Interviewer: The target is a Sphingobacteriaceae plasmid stabilization protein: MKIKWNKLAVKQFLEITQYLEDNDLVNYAEKIEIRILSKINSLPNHLNTFQIDRLKKNNDGSFFAFEIDRYRISFRRINKEIRILRVRHSSRRPFTR

The starting antibody Fv is: VH: EVQLVQSGAEVKKPGASVKVSCKASGYGVTRYYIHWVRQAPGQGLEWIGYIVMVVDSTTYARKFQGRVTMTADTSTSTVYMELSSLRSEDTAVYYCARSDYVHPGKLDYWGQGTLVTVSS VL: DVQVTQSPSSLSASVGDRVTITCRSSQSVINSNGINLLSWYLHKPGKAPQLLIYEATNLQSGVPDRFSGSGSGTDFTLTISSLQPEDFATYYCQQSINDIVTFGQGTKVEIK

A model of the two together, with the target as the first chain:
Amino acid sequence: MKIKWNKLAVKQFLEITQYLEDNDLVNYAEKIEIRILSKINSLPNHLNTFQIDRLKKNNDGSFFAFEIDRYRISFRRINKEIRILRVRHSSRRPFTR
Amino acid sequence: EVQLVQSGAEVKKPGASVKVSCKASGYGVTRYYIHWVRQAPGQGLEWIGYIVMVVDSTTYARKFQGRVTMTADTSTSTVYMELSSLRSEDTAVYYCARSDYVHPGKLDYWGQGTLVTVSS
Amino acid sequence: DVQVTQSPSSLSASVGDRVTITCRSSQSVINSNGINLLSWYLHKPGKAPQLLIYEATNLQSGVPDRFSGSGSGTDFTLTISSLQPEDFATYYCQQSINDIVTFGQGTKVEIK
């Protein structure tokens, strides 16, 4: 099972850590980066535990999501790939994105 | 303060592979886009692709799809570009260069270049 | 992929001359934020390329102000207002729309 990132998801992930560092939260930026990546990299080992993305309109059962520290990670399982689609702050405190 | 240091020159025979390294230093280096660009003798600059170290995400130019593999070792802040099935027209100076997520195509820091010679 | 074509392929000039190089892309290089994703580089044999201009018009830090960029969409120009001895080099334009990079063929600026 291979993990691939959409270009938008890569950009969104890097924006989160840069935003935190620009606001003098360097240690938290490093911590949240590790936690998100660790969870993503563990996804192939936990295929039966995926939570359906209830926010995805017309979900055919292949779209999933999880949250860490109010960051929502959306991904899709297709064939032998897990594709990271989006990494965004949850709607509890919306950013200007 | 950003530096990119590449491995030394290589001489290869046709059909072989070559693996060139690029070690990055500076703040936040694993979040750089590290691009590879080559210049064959008498030719212009040619983009090969990039890797984002921290997420191990790659994008390759169409011409090199299937022949190039880029990898990263975040513990040493080093990226590698491997080009397989070498031909004489792959003789070139290979550069790594960095950009950030704000300006992914703005290549503001470059390595010193690595000469790869493919000859029979 | 978006192609970029430079003109001329080479030129001869003297120190103090005004030099103009053009770059044309096969498609617009304006991103969704209205920014032209076009850069200019200087390259001398035996040295790494050097970024001069990014986003069509922005001068890179440490680059002399005799260099300027103009244009939008598909048509771009690099201007050197008064050529210096260190400016004899090959110049490249480069587009990066959709995170795919292509370079122009280069323009060699030689001593007349």
């Amino acid at each position: 099972m291979k993990i691939k990132w959409n270009k938008l998801a890569v950009k969104q992930f890097l924006e989160i850590t840069q935003y935190l560092e620009d606001n003098d939260l360097v240690n938290y930026a490093e911590k949240i980066e590790i936690r998100i990546l660790s969870k993503i990299n563990s996804l192939p080992n936990h295929l039966n535990t995926f939570q359906i993305d209830r926010l995805k309109k017309n979900n055919d059962g292949s779209f999933f999501a999880f949250e860490i520290d109010r960051y929502r990670i959306s991904f899709r399982r297709i064939n032998k790939e897990i594709r990271i689609l989006r990494v965004r702050h949850s709607s509890r405190r919306p950013f200007t994105r | 303060e950003v530096q990119l240091v590449q491995s030394g020159a290589e001489v290869k025979k046709p059909g072989a592979s070559v693996k060139v390294s690029c070690k990055a230093s500076g703040y936040g280096v694993t979040r750089y886009y590290i691009h590879w660009v080559r210049q064959a003798p008498g030719q212009g600059l040619e983009w090969i692709g990039y890797i984002v170290m921290v997420v191990d995400s790659t994008t390759y130019a169409r011409k090199f799809q299937g022949r190039v593999t880029m990898t990263a070792d975040t513990s040493t802040s080093t990226v590698y570009m491997e080009l397989s099935s070498l031909r004489s027209e792959d003789t070139a100076v290979y550069y790594c260069a960095r950009s950030d997520y704000v300006h992914p195509g703005k290549l503001d820091y470059w390595g010193q270049g690595t000469l790869v010679t493919v000859s029979s | 992929d978006v192609q970029v074509t430079q003109s001329p392929s080479s030129l001869s000039a003297s120190v103090g001359d005004r030099v103009t190089i053009t770059c044309r892309s096969s498609q617009s290089v304006i991103n969704s934020n209205g920014i032209n994703l076009l850069s200019w580089y200087l390259h001398k044999p035996g040295k790494a390329p050097q970024l001069l201009i990014y986003e069509a018009t922005n001068l890179q830090s440490g680059v002399p102000d005799r260099f300027s960029g103009s244009g939008s969409g598909t048509d771009f120009t690099l201007t050197i207002s008064s050529l210096q001895p260190e400016d004899f080099a090959t110049y490249y334009c480069q587009q990066s729309i959709n995170d795919i990079v292509t370079f122009g063929q280069g323009t060699k600026v030689e001593i007349k």

Where do they meet?

Designer: On a mostly helical target surface, where hydrophobic W5, V10, F13 and L14 lie among charged K7, K11, E15, E21 and E33. Antibody residues are marked heavy or light, and each chain is numbered sequentially. All structures and binding changes here are predictions, not measurements.

Interviewer: Heavy Y101, in CDR-H3, rests against target L14, E15 and Q18. Does Y101H weaken or strengthen the grip?

Designer: Strengthens it, by prediction, so it carries forward. Histidine keeps those contacts, and its smaller, polar ring may better suit E15 and Q18.

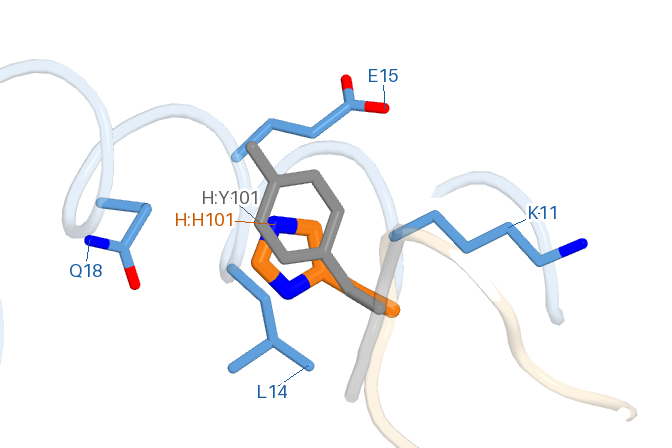
Heavy Y101H (old side chain gray, new orange) with target K11, L14, E15 and Q18 (blue). Throughout, dashed lines are the polar contacts of just the one model drawn; the text follows the consensus of the predictions, so the two can differ.

Interviewer: Heavy R31, in CDR-H1, salt-bridges target E21 and E33 and contacts L14 and T17. Heavy S57, in CDR-H2, grazes target W5 and V10. Does R31L with S57M bind less well than the best design so far?

Designer: Yes, far less well in prediction. No reliable pose emerges, though losing the salt bridges is a plausible cause.

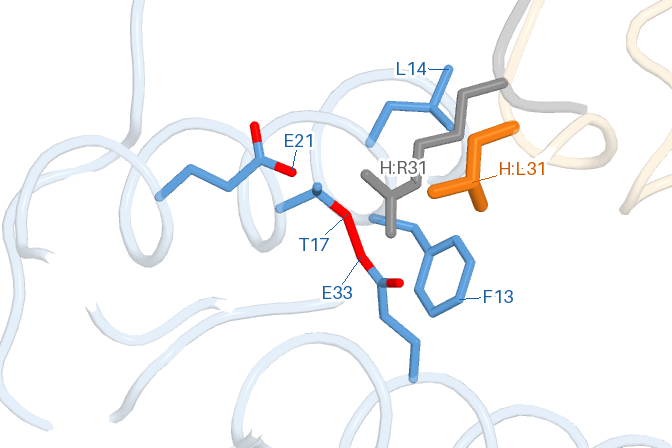
Heavy R31L with target F13, L14, T17, E21 and E33.

Interviewer: In CDR-H2, heavy Y50 brushes target K7 and heavy V52 sits against target V10. Would Y50F with V52A improve things?

Designer: No, a large predicted setback. The pose is uncertain; losing either the hydroxyl or valine's hydrophobic bulk could matter.

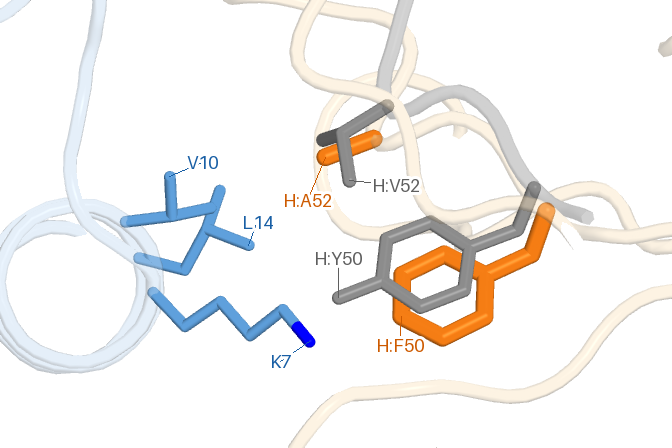
Heavy V52A and Y50F with target K7, V10 and L14.

Interviewer: Consider heavy Y50R with light D99E, in CDR-L3. Both original residues skim target K7. Is binding raised, lowered or preserved?

Designer: Lowered, as computed. Glutamate contacts K7 more closely, but arginine, still only grazing that lysine, may repel it.

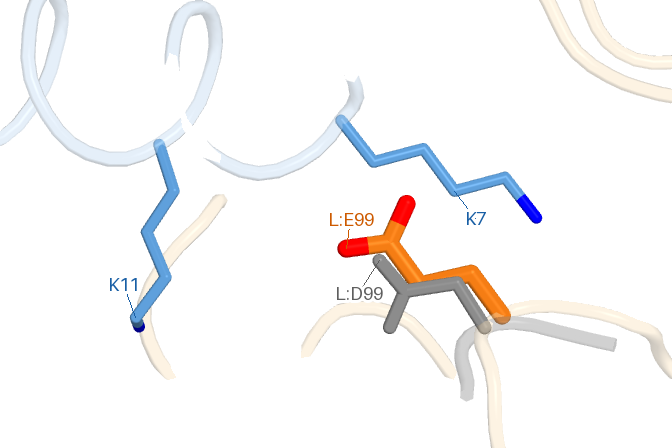
Light D99E with target K7 and K11.

Interviewer: Heavy Y33, in CDR-H1, lightly touches target V10, K11 and L14. Is binding better or worse after Y33R?

Designer: Far worse, the prediction says. Arginine finds no stable contact, perhaps repelled by K11. Target K7 gains a hydrogen bond to heavy T59 but loses its backbone hydrogen bond with light N98.

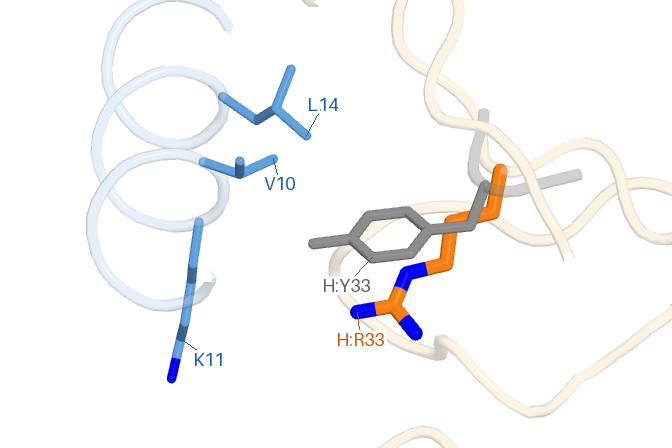
Heavy Y33R with target V10, K11 and L14.

Interviewer: Heavy P104, in CDR-H3, has no lasting target contact; light I100, in CDR-L3, grazes target K7. Does P104W with I100E weaken or strengthen the grip?

Designer: Weakens it, as modelled. Neither new residue engages steadily, and light N98's hydrogen bond disappears, suggesting a disturbed light loop.

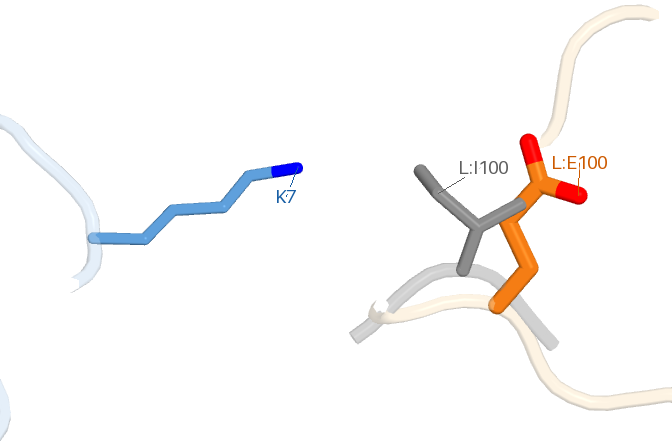
Light I100E with target K7.

Interviewer: Does light I100L, at that same position beside target K7, bind less well?

Designer: No, predicted binding is about equal, and isoleucine stays. Leucine, similarly hydrophobic, makes the same glancing contact.

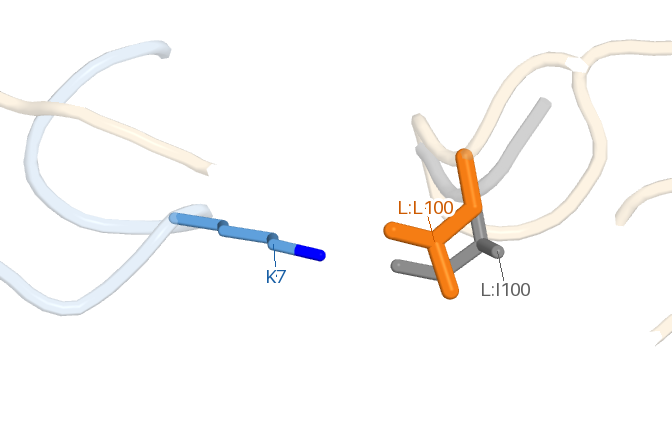
Light I100L with target K7.

Interviewer: Heavy Y33 skims target V10, K11 and L14, and heavy Y50 skims target K7. Would Y33H with Y50Q improve on the best design so far?

Designer: No, a large computed setback, without a dependable pose. One or both tyrosines may help shape the binding surface.

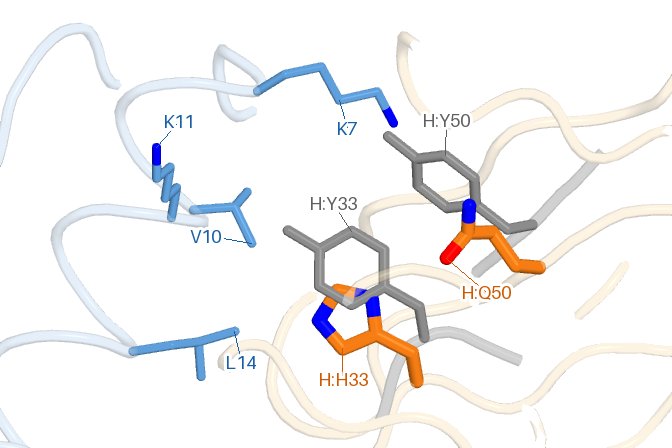
Heavy Y33H and Y50Q with target K7, V10, K11 and L14.

Interviewer: Consider heavy D56N with T58I, at CDR-H2 positions lacking stable target contact. What happens to binding?

Designer: Predicted binding rises, and both substitutions carry forward. Neither engages the target, though heavy H101 now reaches target K11. Any benefit is probably indirect.

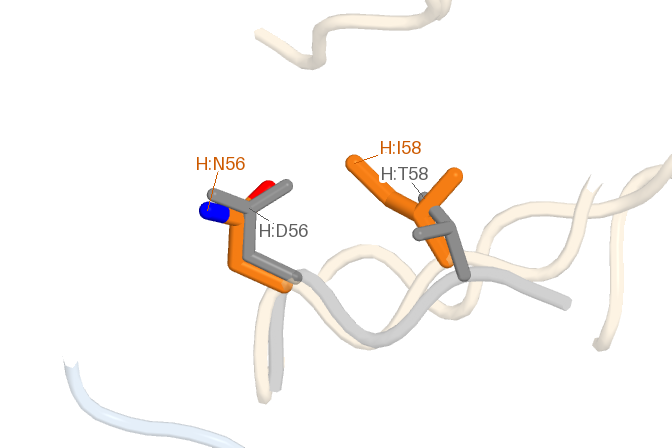
Heavy D56N and T58I, with no target residue nearby.

Interviewer: Heavy Y33 brushes target V10, K11 and L14; heavy H101 meets target K11, L14, E15 and Q18. Better or worse after Y33F with H101F?

Designer: Far worse, by prediction. Heavy F33 presses against target L14, but heavy F101 loses target K11, heavy V52 loses target V10, and light N98's hydrogen bond goes. Either original ring's polar groups may matter.

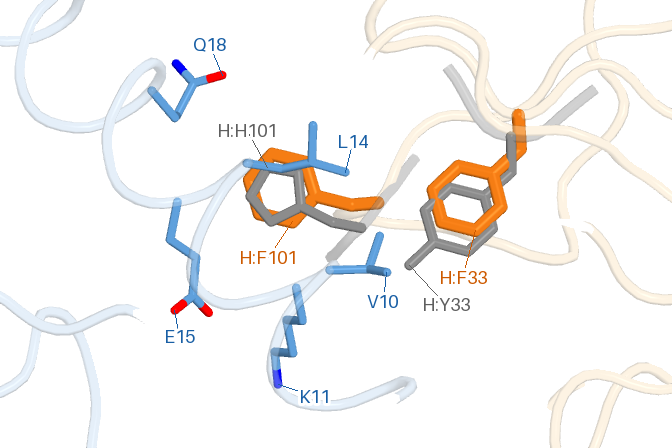
Heavy H101F and Y33F with target V10, K11, L14, E15 and Q18.

Interviewer: Heavy R31 bridges target E21 and E33, while heavy T59, in CDR-H2, grazes target K7. Does R31S with T59V weaken or strengthen the grip?

Designer: Greatly weakens the modelled grip. Valine still grazes K7, but serine cannot form salt bridges, the likelier cause. Heavy V54 also loses target E33, and heavy H101 loses target K11.

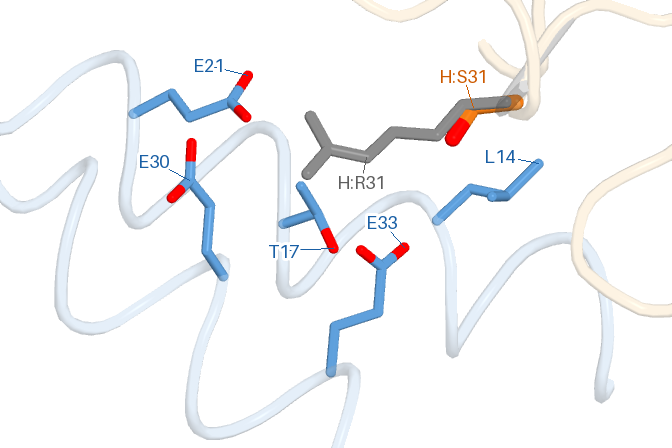
Heavy R31S with target L14, T17, E21, E30 and E33.

Interviewer: This trial pairs heavy V29A, in CDR-H1, with heavy L107F, in CDR-H3. Neither original residue steadily touches the target. Does it bind less well?

Designer: No, it is predicted to bind better, and both are kept. Neither new residue engages either, so contacts don't explain the gain.

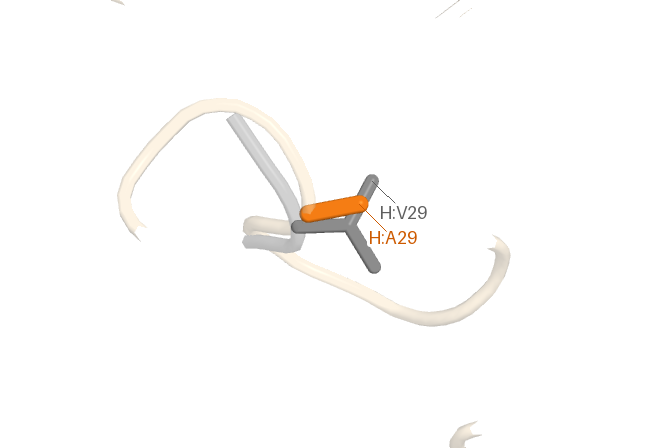
Heavy V29A, with no target residue nearby.

Interviewer: Heavy V55, in CDR-H2, nestles against target W5, V10 and F13, and heavy T59 now rests on target K7. Would V55M with T59Q be an improvement?

Designer: No, a large predicted setback. Methionine adds target L14, but glutamine only skims K7, heavy V52 loses target V10, and light D99 loses a salt bridge to target K11. Longer side chains may displace their neighbours.

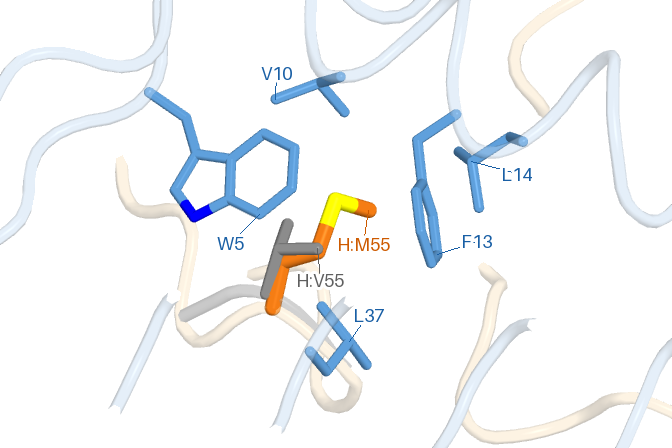
Heavy V55M with target W5, V10, F13, L14 and L37.

Interviewer: Consider heavy V55F, on that same patch, with heavy V102L, at a CDR-H3 position without stable contact. Is binding raised, lowered or preserved?

Designer: Sharply lowered, as computed. Phenylalanine adds target L14 and L37, leucine reaches target Q18, and heavy T59 hydrogen-bonds target K7. Yet heavy R31, V52 and H101 lose target T17, V10 and K11, respectively. The ring may wedge the surfaces apart.

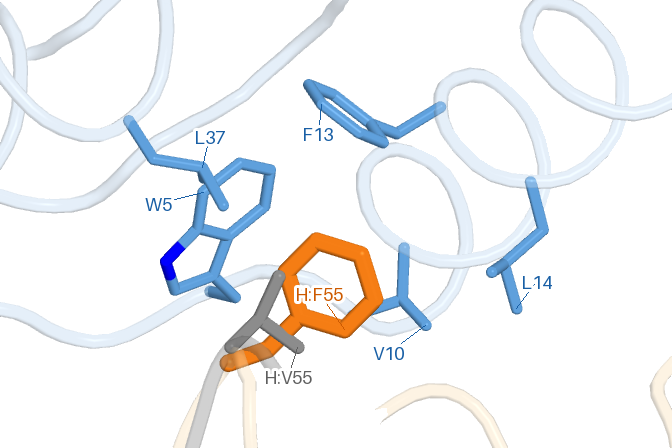
Heavy V55F with target W5, V10, F13, L14 and L37.

Interviewer: Heavy D100, in CDR-H3, makes no consistent target contact. Better or worse after D100T?

Designer: Neither, binding is expected to be similar, so aspartate stays. Threonine doesn't engage, and heavy H101 loses target K11, suggesting that contact is dispensable.

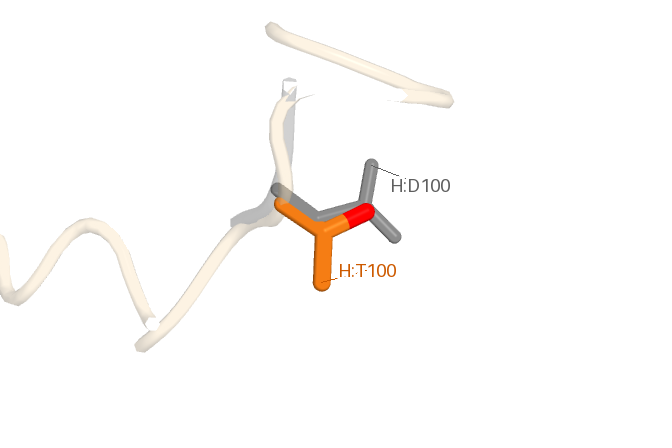
Heavy D100T, with no target residue nearby.

Interviewer: Which design ranks best overall?

Designer: The one with heavy V29A, D56N, T58I, Y101H and L107F. Its interface is confidently modelled, and its predicted binding far exceeds the start's: VH: EVQLVQSGAEVKKPGASVKVSCKASGYGATRYYIHWVRQAPGQGLEWIGYIVMVVNSITYARKFQGRVTMTADTSTSTVYMELSSLRSEDTAVYYCARSDHVHPGKFDYWGQGTLVTVSS VL: DVQVTQSPSSLSASVGDRVTITCRSSQSVINSNGINLLSWYLHKPGKAPQLLIYEATNLQSGVPDRFSGSGSGTDFTLTISSLQPEDFATYYCQQSINDIVTFGQGTKVEIK

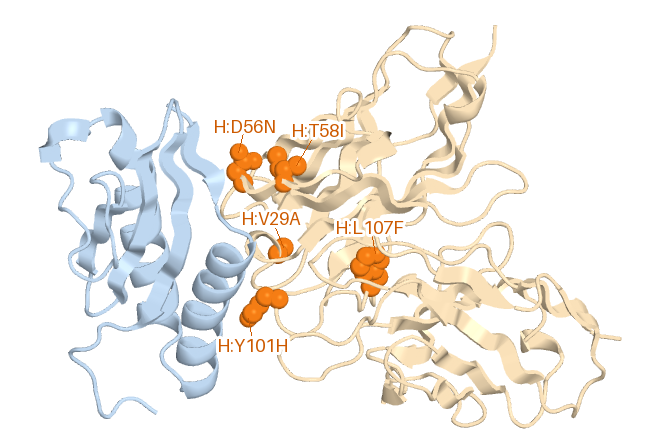
The final complex, target pale blue and binder pale orange, with changed side chains as orange spheres.

Interviewer: What does this target want from a binder?

Designer: The predictions favor arginine at heavy 31 for target E21 and E33, with heavy Y27 hydrogen-bonding E21. They favor compact valines at heavy 52 and 55 on the hydrophobic patch, and polar rings, heavy Y33 and H101, around target L14. Heavy T59 and light N98 hold target K7, while acidic light D99 pairs with target K11.

They disfavor arginine at heavy 33. On the weaker evidence of paired substitutions, they also argue against replacing heavy R31 or Y50, or enlarging heavy V55, even when that adds contacts.